Mutations in a minibinder against a dioxygenase subunit and ferredoxin fusion protein

The target is the extradiol dioxygenase small subunit and ferredoxin fusion protein from Aquificota, or possibly one domain of it.

Target sequence: MVKLKVVVDRTLCEGIGVCVPEAPKYLILDKRHKAVILEPGKDKEKLFQEVAEKKRQEVVLELSDDESEDMFRAAEACPVKAIFIYDPDTGEQLYP

Starting binder sequence: NNYAKKEIEKVYEEVKKELSEEKAEQFRAAARKVLEEAEKIEDKKEIRYLISDAFQELMQENPGATKKERRKFSEVFLFLYRLLQ

The two are predicted to dock like this:
């Protein structure tokens, strides 16, 4: 298991959605065409309401090695670089 | 808009070669519908949403898509986004 802090900059996100199929368990577009990070076990509609007016969403996820690779690919796929990845323990920016 | 149609056919052949004729047909149908609808839209933001919605719908039609298939669909829809912006 790998811990990653994943961040979506909702002001940069243009709603292109190419990130979603790279990590569909953890990323989806809301009705405002903004990427949202899904938390396992959390109600999707409640989550959408919580982040609707925020400029930034950040979530610490525990991922398998494959899921971690998929998350990096999702961030790399975004043409406007709206997804950031950090080491939650050190604060180091891992992507971009 | 003959340029856009020609580019879509090139991508069709690429998808057919890398995945299957069935997946290539799905992409081409979605792309052609987007192209027709986008011709009536001036707002670039709305064109982005149109492309995004078409892509999400295609992925919903392919719930068992492999990682390779999902990545290829992402690549070709990103190409479509660039083509129409």
């Amino acid at each position: 298991m790998v811990k990653l802090k994943v961040v979506v900059d909702r002001t940069l996100c243009e709603g292109i959605g190419v990130c979603v199929p790279e990590a569909p368990k953890y990323l989806i577009l809301d009705k405002r065409h903004k990427a949202v990070i899904l938390e396992p076990g959390k109600d999707k509609e409640k989550l959408f309401q919580e982040v609707a007016e925020k400029k930034r969403q950040e979530v610490v996820l525990e991922l398998s090695d494959d899921e971690s690779e998929d998350m990096f690919r999702a961030a790399e796929a975004c043409p406007v670089k709206a997804i950031f990845i950090y080491d939650p323990d050190t604060g180091e920016q891992l992507y971009p | 808009n003959n340029y856009a149609k020609k580019e879509i056919e090139k991508v069709y052949e690429e998808v057919k070669k890398e995945l299957s004729e069935e997946k290539a047909e799905q992409f081409r149908a979605a792309a052609r519908k987007v192209l027709e609808e986008a011709e009536k839209i001036e707002d670039k933001k709305e064109i982005r949403y149109l492309i995004s919605d078409a892509f999400q719908e295609l992925m919903q039609e392919n719930p068992g898509a492999t990682k390779k298939e999902r990545r290829k669909f992402s690549e070709v829809f990103l190409f479509l986004y660039r083509l129409l912006q």

All structures and changes in binding described here come from computation, not from measurement.

Trial 1 mutates the starting binder, the initial parent, from R to F at position 48 and from S to V at position 52. The variant ranks far lower. In the parent's third helix, R48 lies against target E14, while S52 touches target I16 and hydrogen bonds to the backbone of G15 and I16. The variant cannot be placed reliably on the target. Branched valine may crowd that backbone, and phenylalanine may suit the acidic E14 poorly, but the effects are not separated.

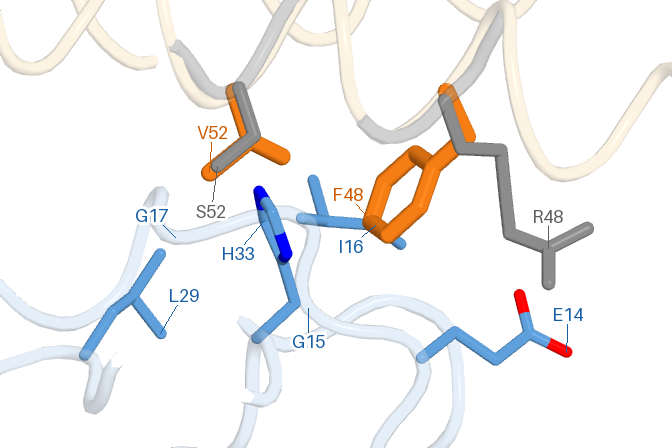
R to F at position 48 and S to V at position 52, overlaid on the parent's pose, with old side chains gray, new ones orange and target residues, including E14, G15 and I16, blue. The close-ups each come from a single predicted structure, whose polar contacts are dashed; a bond that most other predictions lack is treated as absent in the text.

Trial 2 changes K to N at position 67, in the binder's fourth helix, and the modelled interface deteriorates. The parent's lysine forms a salt bridge with target D70. Asparagine is shorter and neutral, so loss of this charge pairing is a likely cause, although the variant's own binding geometry is uncertain.

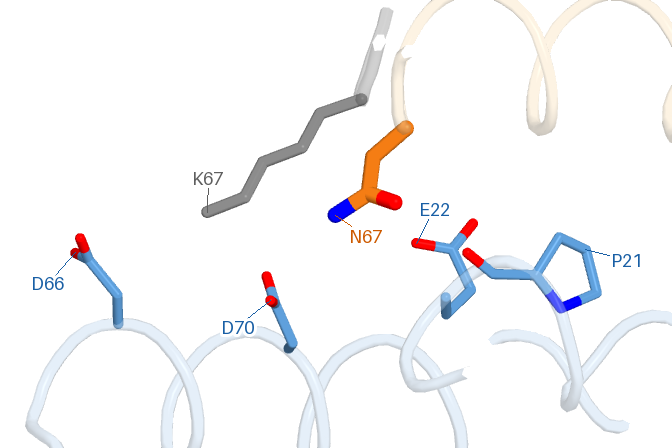
K to N at position 67, overlaid on the parent's pose near target E22, D66 and D70.

Trial 3 combines R to N at position 48 with D to A at position 53, and ranks lower than the parent. Binder residue 48 shifts its contact from target E14 to I16, and alanine gives up the hydrogen bond from binder D53 to target H33. Binder Q56 also loses its bond to the backbone of target G17, while binder Y81 gains contact with target P79. The new packing apparently does not offset the losses, though neither mutation can be blamed alone.

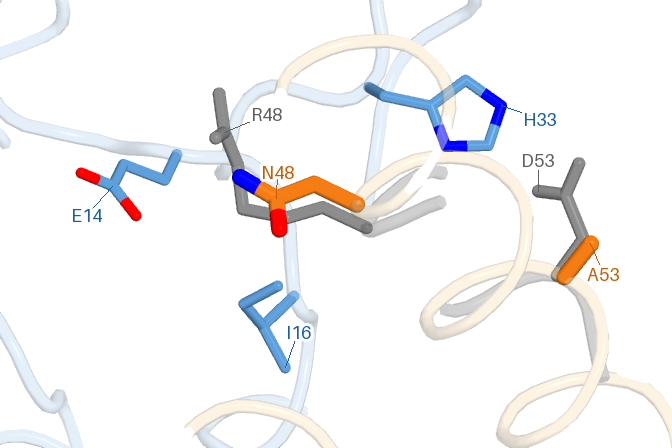
R to N at position 48 and D to A at position 53, with target E14, I16 and H33.

Trial 4, K to R at position 6, leaves the ranking essentially unchanged. This site is in the binder's first helix, where neither side chain makes lasting contact with the target. The parent keeps its lysine.

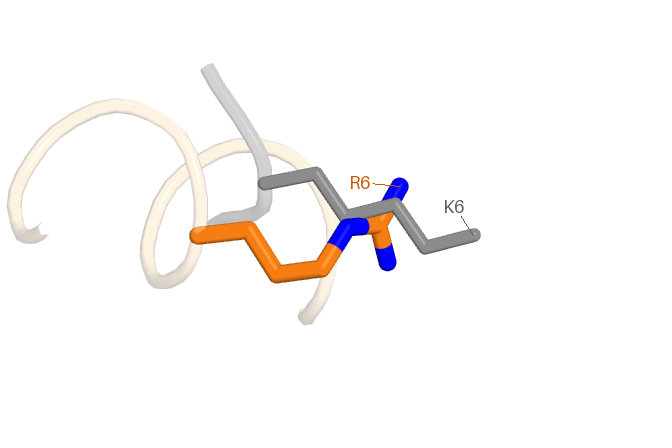
K to R at position 6, with no target residue near enough to draw.

In trial 5 the only mutation is S to F at position 52. The modelled interface deteriorates sharply. The parent's serine sits within hydrogen bonding distance of the backbone of target G15 and I16, and no dependable arrangement emerges with phenylalanine. Together with the valine variant, this suggests that the third helix approaches the target loop too closely to accept a larger side chain.

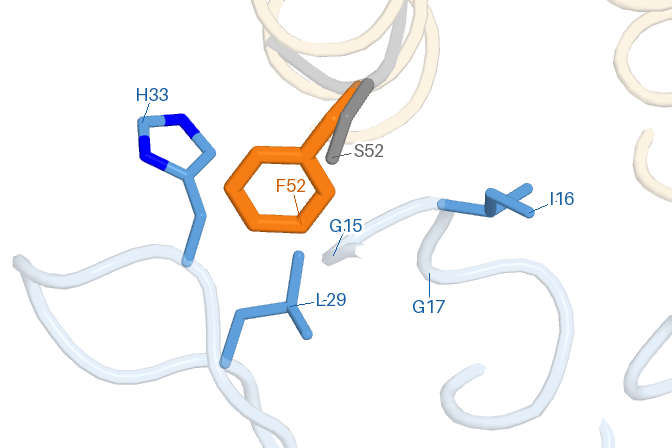
S to F at position 52, overlaid on the parent's pose beside target G15, I16 and G17.

Trial 6 introduces M to D at position 59 and R to E at position 71, and the design ranks far lower. In the parent, M59 rests on target P21, and R71 forms a salt bridge with target E22 while lying against the like-charged R73. The variant's contacts are unresolved. Plausibly, aspartate is a poor partner for the nonpolar proline ring, and glutamate is repelled by target E22 more than it is helped by R73.

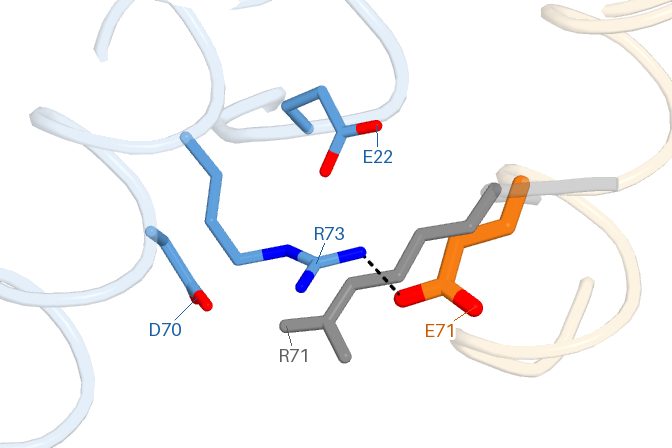
R to E at position 71, with target E22, D70 and R73.

With Y to Q at position 49 and R to V at position 70 in trial 7, the modelled interface deteriorates greatly. Binder Y49 originally leans on target H33, and binder R70 lies along target P21 and hydrogen bonds to its backbone. Glutamine lacks the aromatic face, and the valine side chain cannot donate a hydrogen bond. Either loss could explain why the variant has no well-defined placement.

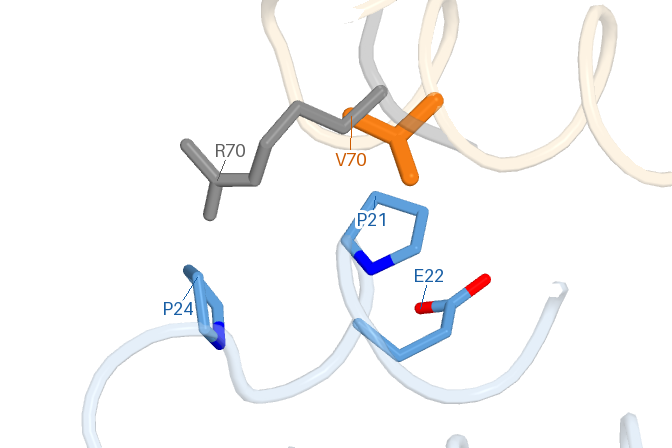
R to V at position 70, with target P21, E22 and P24.

Trial 8 pairs D to L at position 53 with R to Q at position 71. It ranks far below the parent. Leucine cannot reproduce the hydrogen bond from binder D53 to target H33, and neutral glutamine cannot keep the salt bridge from binder R71 to target E22. With both changed and the resulting complex uncertain, it is unclear whether either loss is responsible.

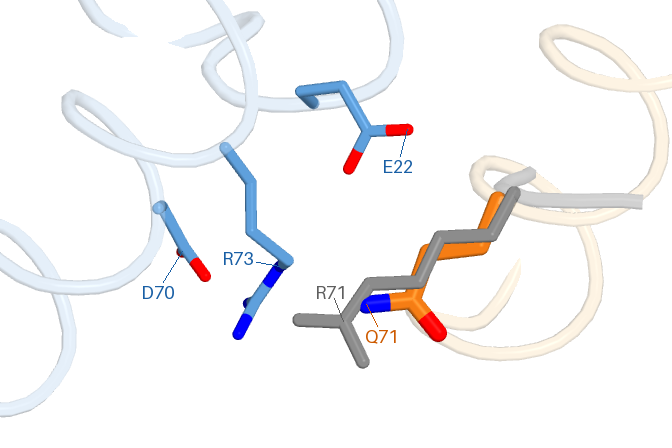
R to Q at position 71, with target E22, D70 and R73.

Trial 9 changes M to N at position 59 and L to Y at position 78, and also ranks far lower. Both parent residues make nonpolar contacts, M59 with target P21 and L78 with target V18 and P79. Asparagine may be too short and polar for its site, or tyrosine too bulky for the other, but the variant gives no trustworthy geometry to distinguish these explanations.

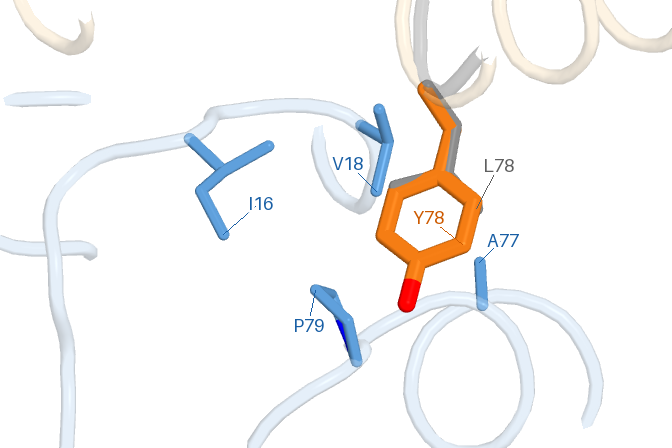
L to Y at position 78, overlaid on the parent's pose near target I16, V18 and P79.

Trial 10 changes K to R at position 45 and F to A at position 55, both in the third helix. The modelled interface improves greatly, and this variant becomes the parent. Binder residue 45 has no persistent target contact before or after, and alanine gives up the contacts of F55 with target G17, V18 and P21. Elsewhere, binder Q56 moves its hydrogen bond from the backbone of target G17 to that of L29, and binder S52 loses its bond to the backbone of target I16. Binder R70 gains a bond to the backbone of target E22 and contact with P24. Removing the large ring may let the helices settle differently, although that mutation is not tested alone.

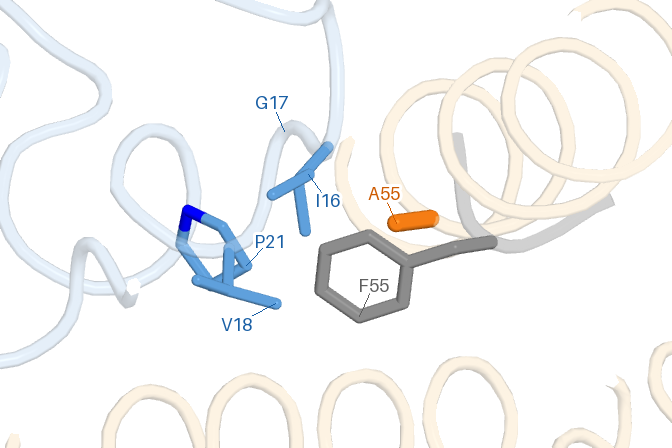
F to A at position 55, with target G17, V18 and P21.

Trial 11 adds R to F at position 48 and S to R at position 74, and ranks far lower than the new parent. In that parent, R48 hydrogen bonds to the backbone of target E14, while S74 bonds to the backbone of target V18 and fits against P21 and E22. The variant finds no clear binding mode. Arginine may not fit the space that serine occupies, and the phenylalanine side chain cannot supply the bond to target E14.

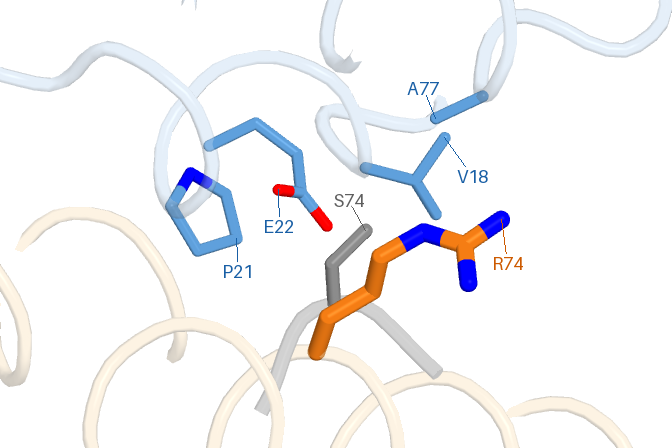
S to R at position 74, with target V18, P21, E22 and A77.

Trial 12 makes the single mutation R to D at position 71, and the modelled interface deteriorates severely. Binder R71 now forms its salt bridge with target E69 and still lies against target R73. The aspartate variant cannot be positioned with confidence. A short acidic side chain is probably repelled by the nearby target residues E22, E69 and D70, consistent with the glutamate variant in trial 6.

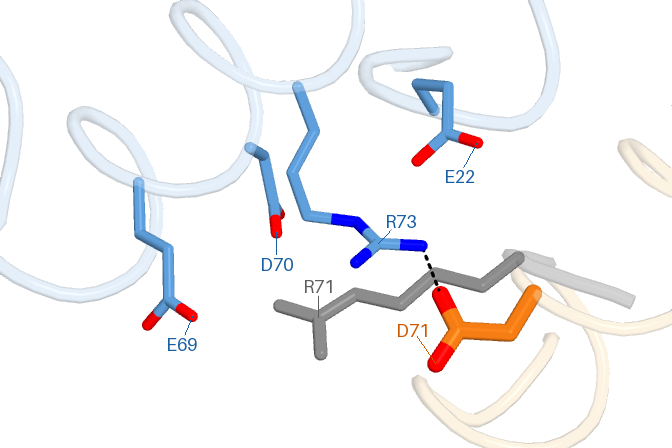
R to D at position 71, with target E22, E69, D70 and R73.

Trial 13, with M to Y at position 59 and R to W at position 71, ranks far lower. The parent's flexible M59 covers target P21 and P24, and its R71 pairs with target E69. Large, rigid rings may fit poorly at either site, particularly tryptophan among charged target residues, but the predicted complex is too uncertain to show this.

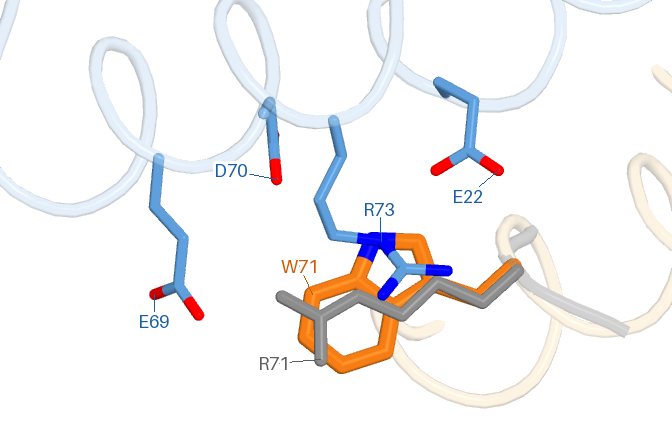
R to W at position 71, with target E22, E69, D70 and R73.

In trial 14, R to K at position 70 accompanies F to V at position 73. The modelled interface deteriorates sharply. Binder R70 contacts target P21 and P24, bonds to the backbone of E22 and forms a salt bridge with target D70, whereas lysine only grazes the prolines. Binder V73 meets target P21 more fully than F73 does, binder S74 gains a hydrogen bond to target E22, and binder Y81 reaches target P79. However, binder Q56 lets go of target L29, and binder R71 loses its salt bridge with target E69. The lost polar contacts appear to outweigh the gains.

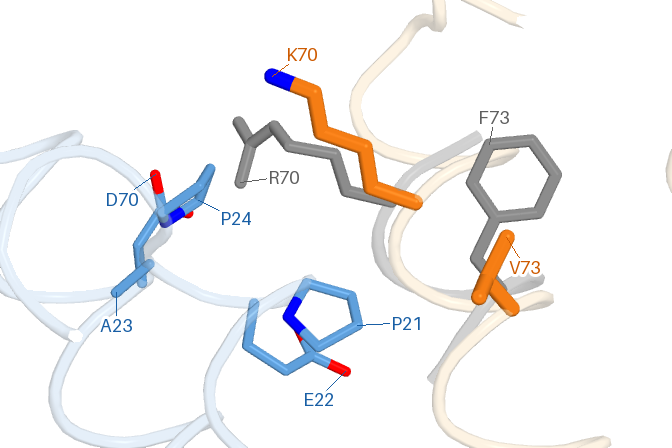
R to K at position 70 and F to V at position 73, with target P21, E22, P24 and D70.

Trial 15 combines A to G at position 65 with S to R at position 74, and the result ranks far lower. Binder A65 lies in a loop without stable target contact, whereas binder S74 nestles against target V18, P21 and E22. As in trial 11, a variant with arginine at 74 has no reliable placement. Crowding is a plausible common cause, though glycine could also loosen the loop.

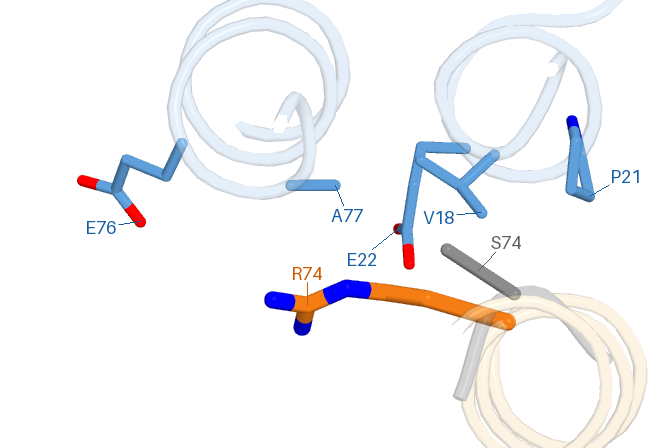
S to R at position 74, with target V18, P21, E22, E76 and A77.

Trial 16 tests R to K at position 70 alone. The variant ranks far below the parent, and its position on the target is undetermined. Lysine preserves the positive charge, so charge alone seems insufficient. Arginine's broad guanidinium group probably allows it to engage both the backbone of target E22 and the side chain of target D70 while lying across P21 and P24. This mutation could also account for the outcome of trial 14.

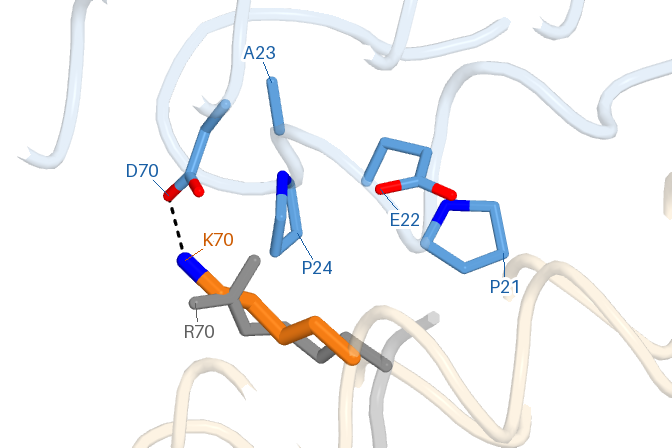
R to K at position 70, with target P21, E22, P24 and D70.

Trial 17 introduces R to H at position 71 and F to M at position 73. The modelled interface improves, and both mutations are carried forward. Histidine trades the salt bridge with target E69 for a hydrogen bond and packing with target E22. It still touches target R73 and, being mostly neutral, may ease repulsion there. Methionine settles against target P21, which phenylalanine only brushes. Binder R48 gains a salt bridge with target E14, and binder Y81 gains contact with target P79. Binder S74 bonds to target E22 but leaves P21, and binder Q56 loses its hold on target L29. Either mutation, or both, may supply the benefit.

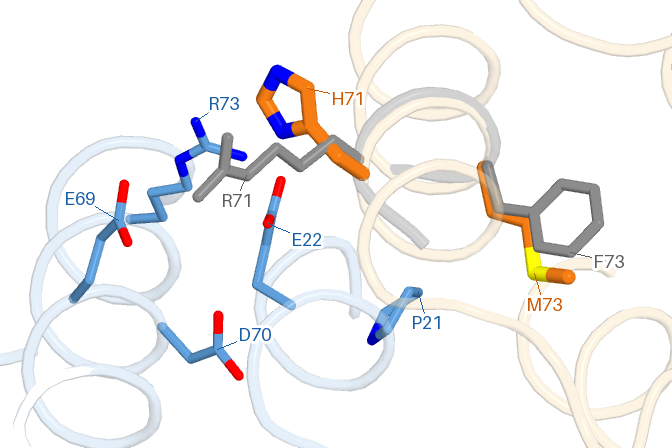
R to H at position 71 and F to M at position 73, with target P21, E22, E69 and R73.

Trial 18 changes S to G at position 52, and the variant ranks higher, becoming the parent. Serine's hydrogen bond to the backbone of target G15 gives way to a direct bond between the main chains of binder G52 and target I16. Binder Q56 regains its packing and backbone bond with target L29 and also reaches V20. Binder R48 loses its bond to the backbone of target E14, binder D53 its bond to target H33, and binder H71 its contact with target R73. Glycine usually costs helix stability, but here it probably permits a closer approach, in keeping with the lower ranks of the valine and phenylalanine variants.

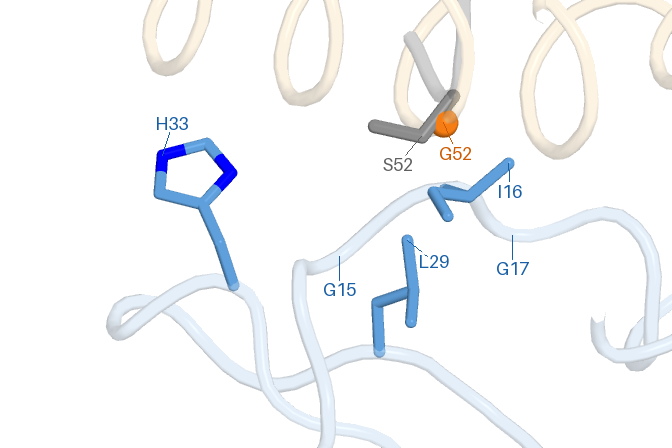
S to G at position 52, with target G15, I16, G17 and L29.

Trial 19 changes N to S at position 1 and ranks about level with the parent. Neither residue at the binder's amino terminus engages the target consistently, and the mutation is not retained.

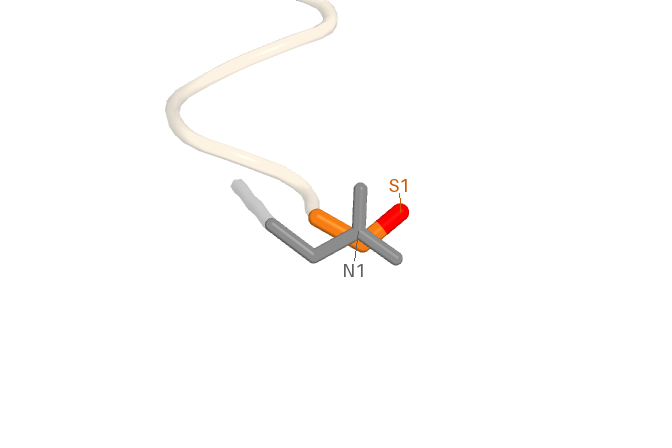
N to S at position 1, with no target residue near enough to draw.

The best design overall is that of trial 18, which ranks far higher than the start and has a confidently predicted interface. It carries R45, G52, A55, H71 and M73.

Final binder sequence: NNYAKKEIEKVYEEVKKELSEEKAEQFRAAARKVLEEAEKIEDKREIRYLIGDAAQELMQENPGATKKERHKMSEVFLFLYRLLQ

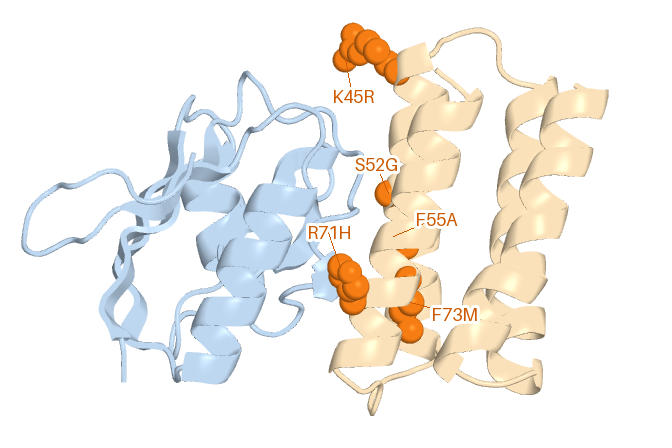
The whole final complex, with the target pale blue, the binder pale orange and side chains that differ from the start as orange spheres.

The predictions favor a binder whose third and fourth helices fit closely around the target segment from E14 to P24. Small residues appear to allow this: glycine at binder position 52, against the backbone of target I16, and, on the weaker evidence of paired mutations, alanine at 55 and serine at 74. Nonpolar contact comes from binder M59 and M73 on target P21, binder L78 and Y81 on target P79, and binder Y49 on target H33.

For polar contacts, the predictions favor arginine at binder position 70, where it bonds to the backbone of target P21 and E22 and pairs with target D70, and lysine at 67, facing target D66, E69 and D70. The best model also pairs binder R48 with target E14, bonds binder Q56 to the backbone of target L29, and bonds binder H71, introduced together with M73, to target E22. Single mutations argue against bulk at binder position 52, asparagine at 67, lysine at 70 and an acidic residue at 71. Paired mutations suggest, less certainly, avoiding arginine at 74, phenylalanine at 48 and replacement of the methionine at 59.